# Mutating an antibody Fv against a DUF4326 domain-containing protein

The target is a DUF4326 domain-containing protein: MTTTKPRLLNARKVGRPNGPVYIGRPSEWGNPFEAGRDGTRDEVIDKFEEWFRSDPDRVARARRLLRGKDLLCWCAPKRCHGEVLLRIANEE

The starting Fv, with heavy and light chains each numbered sequentially, is: VH: QVQLVQSGAEVKKPGASVKVSCKASGYTFLDYGLNWMRQAPGQGLEWMGWIMPRHRFPTYADKFQGRVTFTLDTSISTAYMELSRLRSDDTAVYYCAREDLVGGIPIPINIWGQGTLVTVSS VL: DVVMTQSPLSLPVTLGQPASISCRSSQSLLDDDGDTFLHWYLQKPGQSPQLLIYEISNRLSGVPDRFSGSGSGTDFTLKISRVEAEDVGVYYCMQDNGYSGTFGQGTKLEIK

Predicted starting complex, target first:
Amino acid sequence: MTTTKPRLLNARKVGRPNGPVYIGRPSEWGNPFEAGRDGTRDEVIDKFEEWFRSDPDRVARARRLLRGKDLLCWCAPKRCHGEVLLRIANEE
Amino acid sequence: QVQLVQSGAEVKKPGASVKVSCKASGYTFLDYGLNWMRQAPGQGLEWMGWIMPRHRFPTYADKFQGRVTFTLDTSISTAYMELSRLRSDDTAVYYCAREDLVGGIPIPINIWGQGTLVTVSS
Amino acid sequence: DVVMTQSPLSLPVTLGQPASISCRSSQSLLDDDGDTFLHWYLQKPGQSPQLLIYEISNRLSGVPDRFSGSGSGTDFTLKISRVEAEDVGVYYCMQDNGYSGTFGQGTKLEIK
Repeated sequence: MTTTKPRLLNARKVGRPNGPVYIGRPSEWGNPFEAGRDGTRDEVIDKFEEWFRSDPDRVARARRLLRGKDLLCWCAPKRCHGEVLLRIANEE
Repeated sequence: QVQLVQSGAEVKKPGASVKVSCKASGYTFLDYGLNWMRQAPGQGLEWMGWIMPRHRFPTYADKFQGRVTFTLDTSISTAYMELSRLRSDDTAVYYCAREDLVGGIPIPINIWGQGTLVTVSS
Repeated sequence: DVVMTQSPLSLPVTLGQPASISCRSSQSLLDDDGDTFLHWYLQKPGQSPQLLIYEISNRLSGVPDRFSGSGSGTDFTLKISRVEAEDVGVYYCMQDNGYSGTFGQGTKLEIK
């Protein structure tokens, strides 16, 4: 019944245990769209998903490197681009 | 050993352009963002912008928007900063620099190139 | 654009005495996630800048504990409890929200 599913973790709260992947800037997984400057928080997350999915190589790389892994960010539990990355990396 | 090695000094006339190179070694070039800064003689540091090489999405400081372009040649692990329509107050040492991760914690910019002096004079 | 203002711009100090450098931002640096990306750098004569303190108060490994940072919102302070000769150089505060960055004008610390 219950499957292990990857989670979005806050790096400030959990540190950097072995296994999870850091997804904030300056890593390649960071959201290039800034809340305020580029839109509301929800709008920059939507922009991130559209931009991310527009390049098949980005999607393929996310599925190869992030699939099945917990992700580390600064924003959890607040909504952030990490939710997009979890979905993209783990969808069929 | 992580290194950023920049191109040599340049002398330019007002109205010209300059293109400074920054060659990276000791790490996977595509994995880390690269910042550009400058420092006019006797003055403080100015951040010019940033690019993440893998996604090629640059961010430019407002002061330089429209005059600066960041480009890459990923086959030789090299970043470029081009500044156009040069003025005498663009005379500065230009730096490329990189953030770091220490023990999995993001560290702000802490790896710097040696600097490139660009002199703009008539 | 965020403007970072330092004071003083010139700071002559007697060896062994404390020093304090102020940094003020034109707008709050507290972001939506409760983080403040305010950093302190030292540029020693003839060198590239080096990071001392990140995110207000975190000393980088190898930085002496006589350096401390504090502040919130728009007002930040770097303190040196006891100045040593190796502390000579120009100190910069910097904000870096991961999308844009701004340095203060610099504070030149000299031994008088």

None of these binders has been made or assayed; all structures and binding effects are predictions.

## Heavy G103->W/heavy P106->F

In CDR-H3, heavy G103 grazes target R16, and heavy P106 rests against target Y22 and W74. How does making both aromatic change predicted binding?

It erodes predicted binding severely, and the starting design stays. No reliable pose emerges, so the new contacts are unknown. One or both rings may be too large for the space beside the target.

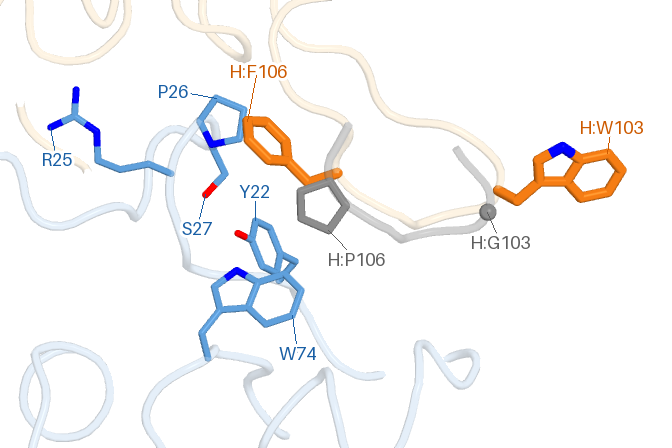
Heavy G103->W/heavy P106->F is overlaid on the earlier pose, with old side chains gray, new ones orange, and target residues including Y22 and W74 blue. Each close-up shows one of several predicted models, with close polar atoms joined by dashes; the text goes by what most predictions agree on, which may be fewer bonds.

## Light Y99->H

Light Y99 in CDR-L3 lies against target R25, P32, F33 and E34 and hydrogen-bonds to the target backbone at N31 and F33. Is the histidine candidate a stronger predicted binder than the best design so far?

No, it is predicted to be about equivalent, so tyrosine stays. Histidine keeps the bond to target F33 and the packing with F33 and E34, while its backbone bonds to target R25. Heavy E99 also gains a salt bridge to target R25, and heavy M52 meets target P32, which may offset the smaller ring.

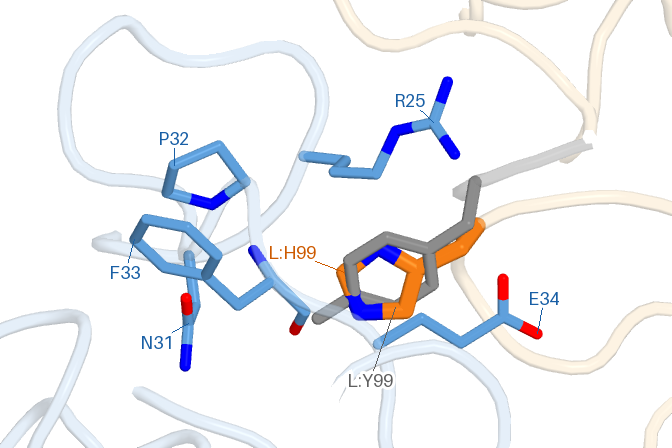
Light Y99->H is shown with target R25, F33 and E34.

## Heavy R54->N/light G98->S

Heavy R54 in CDR-H2 forms a salt bridge with target E28 and lies against the like-charged target R61. The backbone of light G98 in CDR-L3 hydrogen-bonds to target R25. Which direction does predicted binding move with asparagine and serine?

Sharply downward, and the pair is dropped. The candidate has no dependable pose. Neutral asparagine cannot form the salt bridge, a plausible cost, but serine may contribute too.

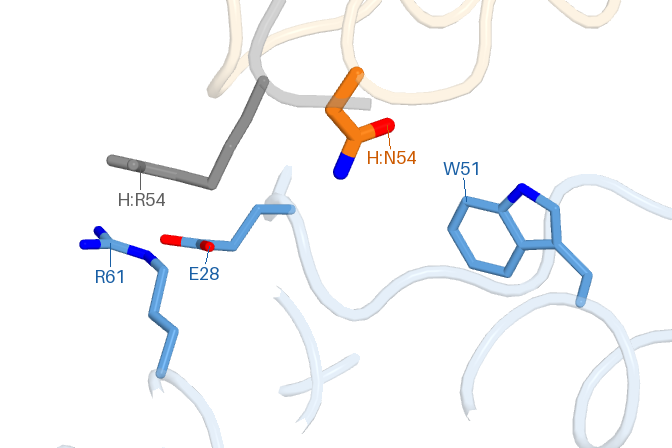
Heavy R54->N is shown with target E28, W51 and R61.

## Heavy G104->W

Heavy G104 in CDR-H3 only brushes target R16. Is tryptophan here expected to be affinity-enhancing, affinity-reducing or neutral?

Affinity-reducing, by the prediction, so glycine stays. The complex is too uncertain to show contacts, but the loop may struggle to house so large a ring.

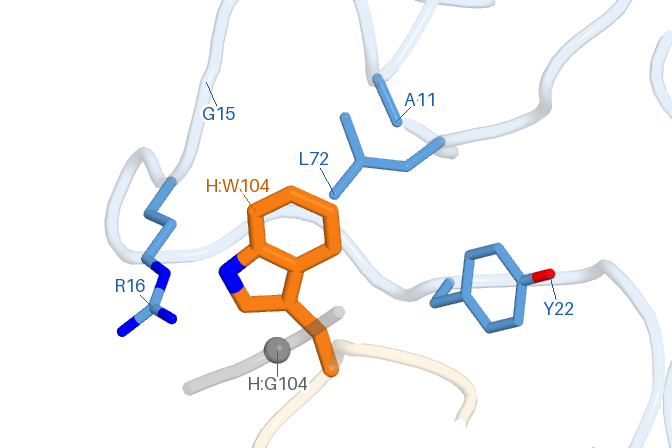
Heavy G104->W is shown with target R16, Y22 and L72.

## Light D33->E

Light D33 in CDR-L1 forms a salt bridge with target R41 and touches target C75. With glutamate, is the candidate predicted to bind more tightly or more loosely than the best design so far?

The prediction is looser binding, and aspartate is retained. No trustworthy pose shows why. Since the charge is unchanged, the extra methylene probably fits poorly: even a conservative mutation changes geometry.

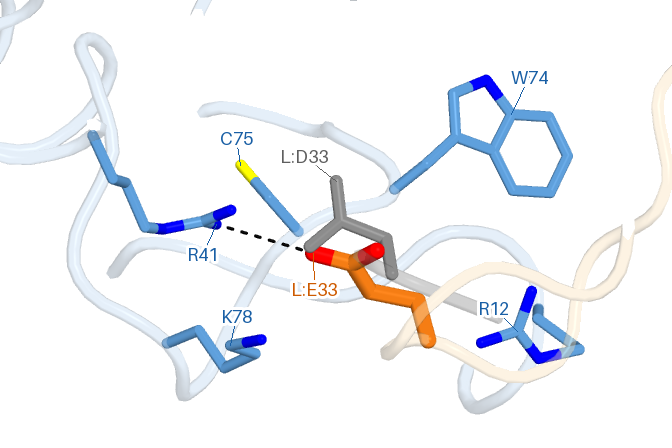
Light D33->E is shown with target R41, C75 and K78.

## Heavy M52->G/light G98->Y

Heavy M52 in CDR-H2 sits against target S27 and E28, while light G98 bonds through its backbone to target R25. What do glycine and tyrosine do to modelled binding?

They erode it greatly and are discarded, with no clear placement on the target. Removing methionine could leave a gap, and adding tyrosine could crowd CDR-L3; this pair cannot separate the two effects.

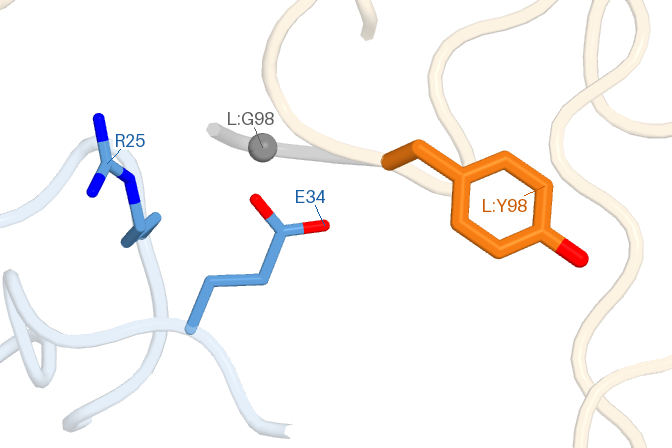
Light G98->Y is overlaid on the earlier pose beside target R25 and E34.

## Light S100->R

Light S100 in CDR-L3 has no lasting contact with the target. Does arginine make a stronger predicted binder than the best design so far?

Yes, predicted binding is stronger, and light R100 is carried forward. It forms a salt bridge with target E34 and lies along target R37, while light D35 gains contact with target W74. Reaching an acid that serine could not engage apparently outweighs the like charge nearby.

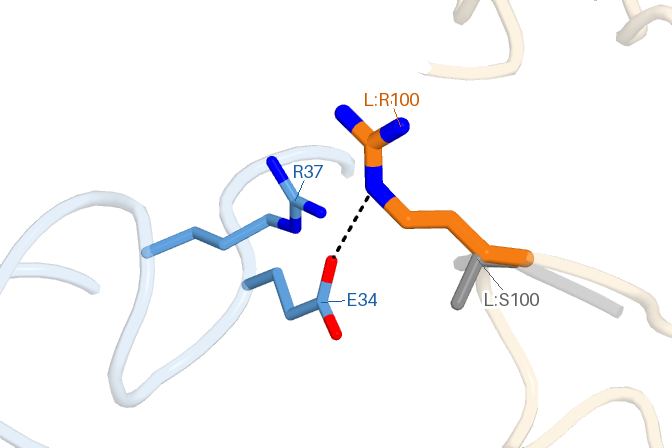
Light S100->R is shown with target E34 and R37.

## Heavy F57->Y/light G98->E

Heavy F57 in CDR-H2 nestles against target P32, F33 and W51, and light G98 has its backbone bond to target R25. Which way does computed binding go with tyrosine and glutamate?

Far downward, so neither is kept. The pose is unresolved. A hydroxyl may be costly to bury in that nonpolar patch, or glutamate may not fit the light-chain loop.

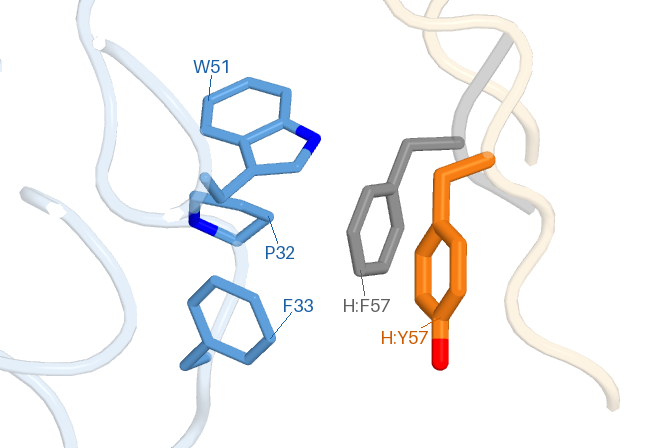
Heavy F57->Y is overlaid on the earlier pose beside target P32, F33 and W51.

## Heavy D31->H/light D35->E

Heavy D31 in CDR-H1 pairs with target R61, close to the like-charged target E28. Light D35 in CDR-L1 pairs with target R12 and touches target W74. Should histidine and glutamate be classed as enhancing, reducing or neutral for predicted affinity?

Reducing, and both are set aside. Light E35 keeps both partners, but heavy H31 merely skims target P26 and S27, and heavy L101 leaves target Y22. The lost salt bridge to target R61 is a likely cause, though it is not isolated.

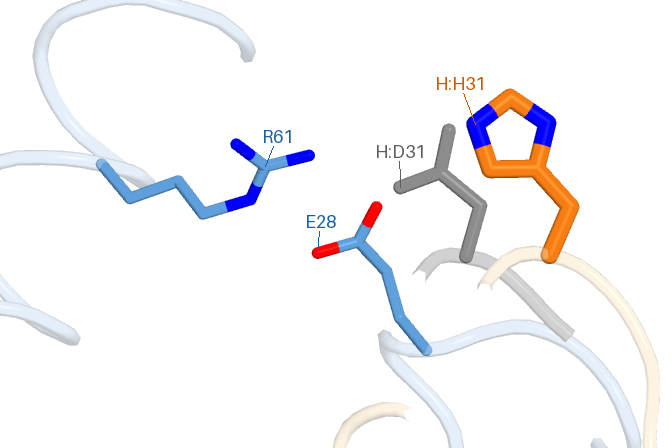
Heavy D31->H is shown with target E28 and R61.

## Heavy G104->N

Heavy G104 now makes glancing contact with target Y22. Is the asparagine candidate a tighter or looser predicted binder than the best design so far?

Neither; predicted affinity roughly matches, so glycine stays. Asparagine only grazes target N18, and heavy I105 replaces heavy L101 against target Y22. The loop seems to trade one contact for another.

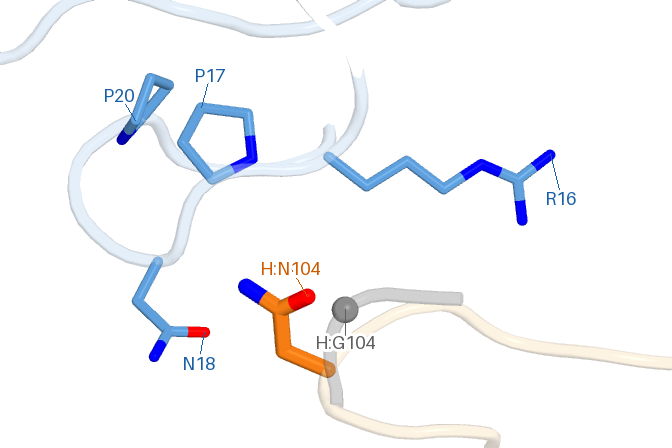
Heavy G104->N is shown with target R16, N18 and P20.

## Light D32->V

Light D32 in CDR-L1 hydrogen-bonds through its backbone to target K78. How does valine affect predicted binding?

It erodes predicted binding and is not kept. The backbone bond survives, light D33 gains a salt bridge to target K78, and heavy W50 meets target P26, while heavy L101 loses target Y22. These contacts do not clearly explain the decline; losing a negative charge near a basic surface might.

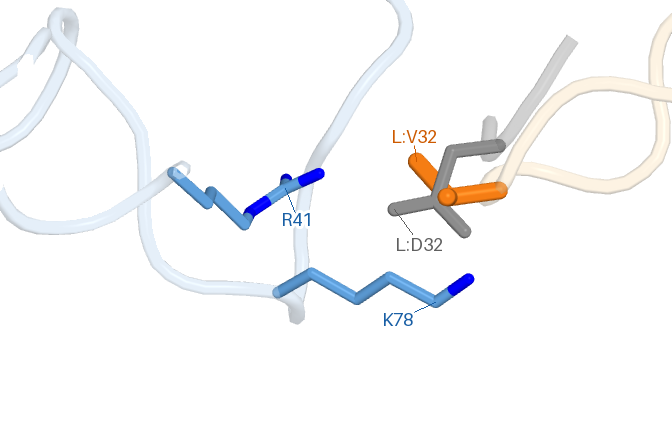
Light D32->V is shown with target R41 and K78.

## Heavy P106->D/light D35->F

Heavy P106 leans on target Y22, and light D35 engages target R12 and W74. Do aspartate and phenylalanine give a stronger modelled binder?

No, a far weaker one in the prediction, and both are dropped. No credible pose is available. Putting a charge where proline supplies nonpolar contact and loop rigidity could be costly, though phenylalanine's share is unknown.

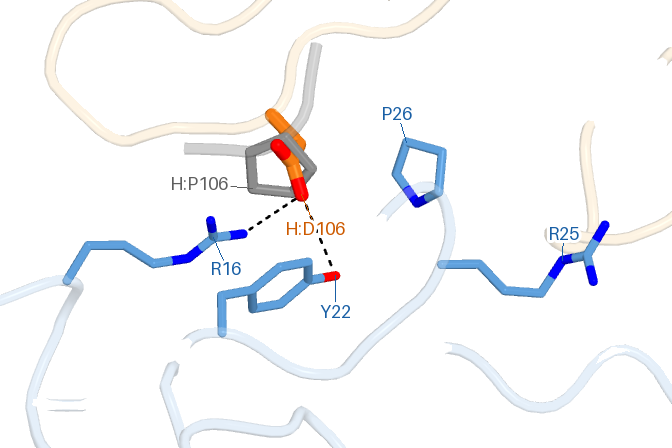
Heavy P106->D is shown with target Y22, R25 and P26.

## Light G98->P

Light G98 holds target R25 through its backbone alone. In which direction does proline move predicted binding?

Nowhere much; it stays about flat, and glycine remains. The backbone bond persists, and light R100 adds packing against target E34. Proline's restricted geometry seems compatible with this loop, so glycine is not indispensable.

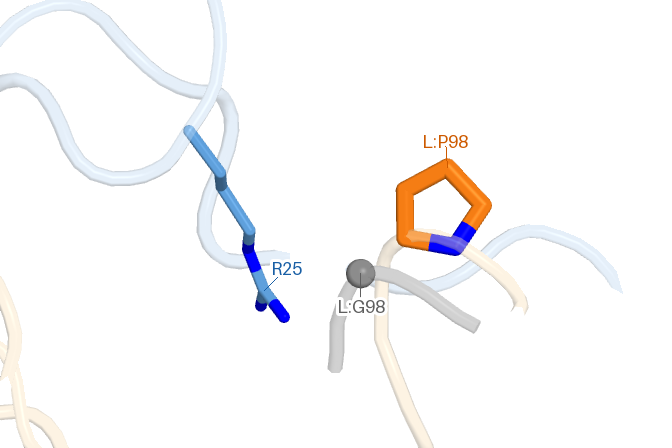
Light G98->P is shown with target R25.

## Heavy G33->S

Heavy G33 in CDR-H1 lightly touches target P26. Does serine count as enhancing, reducing or neutral for expected affinity?

Enhancing, and heavy S33 joins the best design so far. Its own contact with target P26 remains faint, but heavy W50 now rests on that proline, and heavy I105 takes over from heavy L101 at target Y22. The benefit may be indirect, with a small side chain settling the neighboring loops.

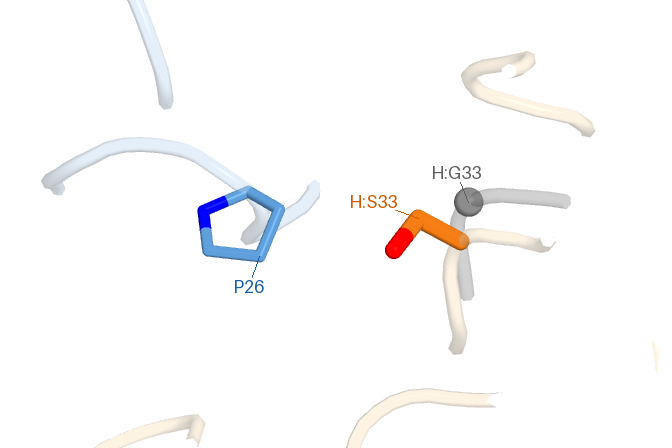
Heavy G33->S is shown with target P26.

## Heavy E99->N

Heavy E99 in CDR-H3 presses against target P26. Compared with the best design so far, is predicted binding tighter or looser with asparagine?

Neither; computed affinity is about level, so glutamate stays. Asparagine keeps the contact, suggesting that charge is not essential here. New hydrogen bonds from heavy D31 and S33 to the target backbone may balance the packing lost by heavy W50 at target P26 and by light D33 and D35 at target W74.

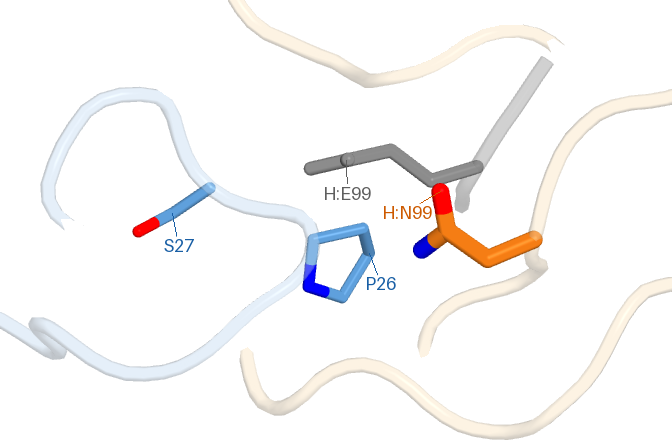
Heavy E99->N is shown with target P26 and S27.

## Heavy G104->N/light D35->Y

Heavy G104 skims target Y22, while light D35 has a salt bridge to target R12 and touches target W74. How do asparagine and tyrosine change predicted binding?

They boost it, and both are carried forward. Light Y35 lies against target W74 without the salt bridge, heavy N104 brushes target P20, and heavy R54 gains packing with target E28. Light D33 and N97 lose some contacts. Since asparagine alone is neutral in an earlier design, aromatic contact with the tryptophan is the likelier source of the gain, although the mutations may cooperate.

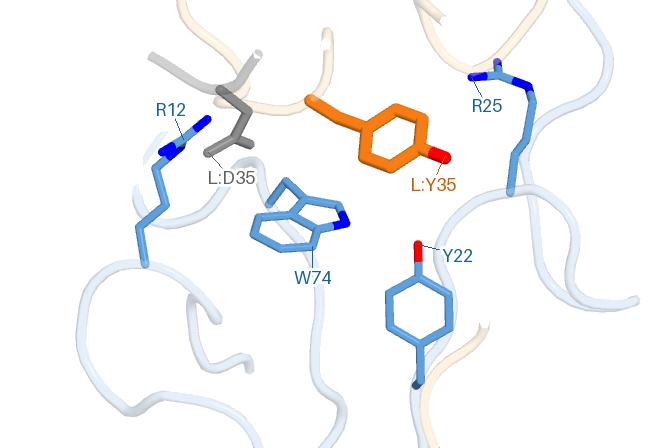
Light D35->Y is shown with target R12 and W74.

## Heavy S33->F/heavy M52->N

Heavy S33 just reaches target P26, and heavy M52 rests on target E28. Is the candidate with phenylalanine and asparagine a stronger predicted binder?

No, it is predicted to be much weaker and is discarded. Its placement is uncertain. Phenylalanine may overfill a small space, while the shorter, polar asparagine may lose methionine's packing.

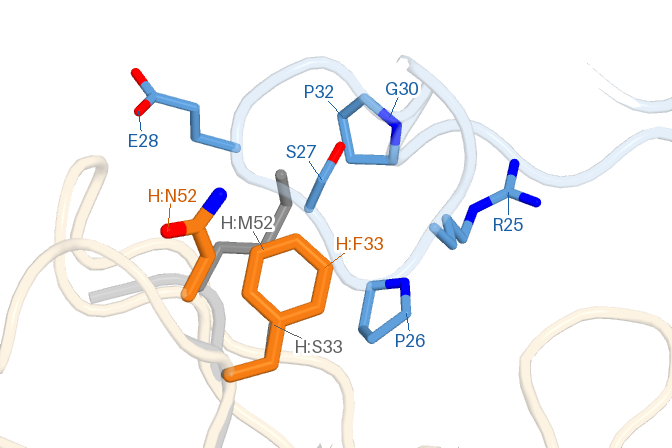
Heavy S33->F/heavy M52->N is overlaid on the earlier pose beside target P26, S27 and E28.

## Heavy P53->T/light G34->E

Heavy P53 in CDR-H2 makes no consistent target contact, and light G34 in CDR-L1 bonds through its backbone to target R12. Which direction does modelled binding take with threonine and glutamate?

Upward, and both are kept. Light E34 retains the backbone bond and takes over the salt bridge to target R41 from light D33. Heavy T53 still lacks a steady partner, though heavy M52 gains contact with target P32. A better-placed charge pair could explain the gain, as could a change in CDR-H2 shape.

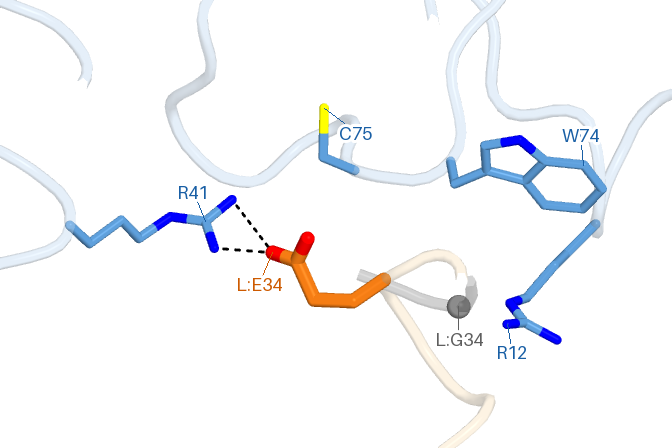
Light G34->E is shown with target R12 and R41.

## The resulting design

The overall best design carries heavy G33->S/heavy P53->T/heavy G104->N and light G34->E/light D35->Y/light S100->R, and is predicted to bind far better than the start.

Its sequence is: VH: QVQLVQSGAEVKKPGASVKVSCKASGYTFLDYSLNWMRQAPGQGLEWMGWIMTRHRFPTYADKFQGRVTFTLDTSISTAYMELSRLRSDDTAVYYCAREDLVGNIPIPINIWGQGTLVTVSS VL: DVVMTQSPLSLPVTLGQPASISCRSSQSLLDDDEYTFLHWYLQKPGQSPQLLIYEISNRLSGVPDRFSGSGSGTDFTLKISRVEAEDVGVYYCMQDNGYRGTFGQGTKLEIK

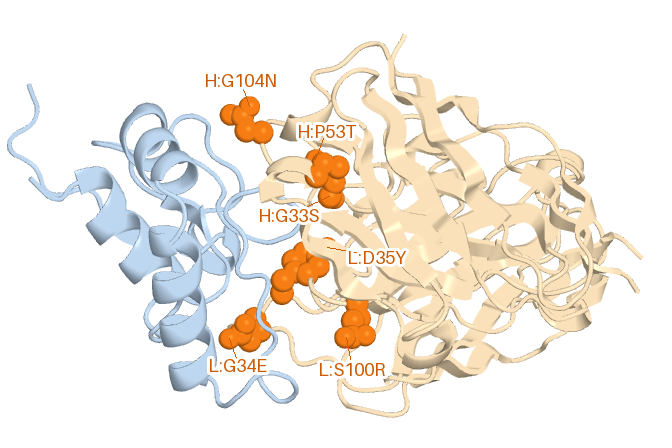
The final complex shows the target in pale blue and the binder in pale orange, with side chains that differ from the start as orange spheres.

## What this target wants from a binder

The predictions favor an acidic CDR-L1 facing the target's basic residues, with light E34 at target R41, light D33 at target K78, and aspartate retained at light 32. Alongside them, aromatic light Y35 and F37 cover target W74. In CDR-L3, they favor backbone bonds to target R25 from light 98 (glycine or proline) and light 99 (tyrosine or histidine), plus a long, positive side chain at light 100 to reach target E34.

On the heavy chain, the favored design sets W50, M52 and F57 against the target stretch from R25 to F33, and heavy I105 and P106 against target Y22. Heavy D31 and R54 supply opposite charges for target R61 and E28, and serine is preferred to glycine at heavy 33.

The predictions argue against tryptophan at heavy 104, glutamate at light 33 and valine at light 32. With less certainty, because these mutations come only in pairs, they also discourage large rings at heavy 33 or 103, serine, tyrosine or glutamate at light 98, removing the charges at heavy 31 and 54, and disturbing the nonpolar side chains at heavy 52, 57 and 106.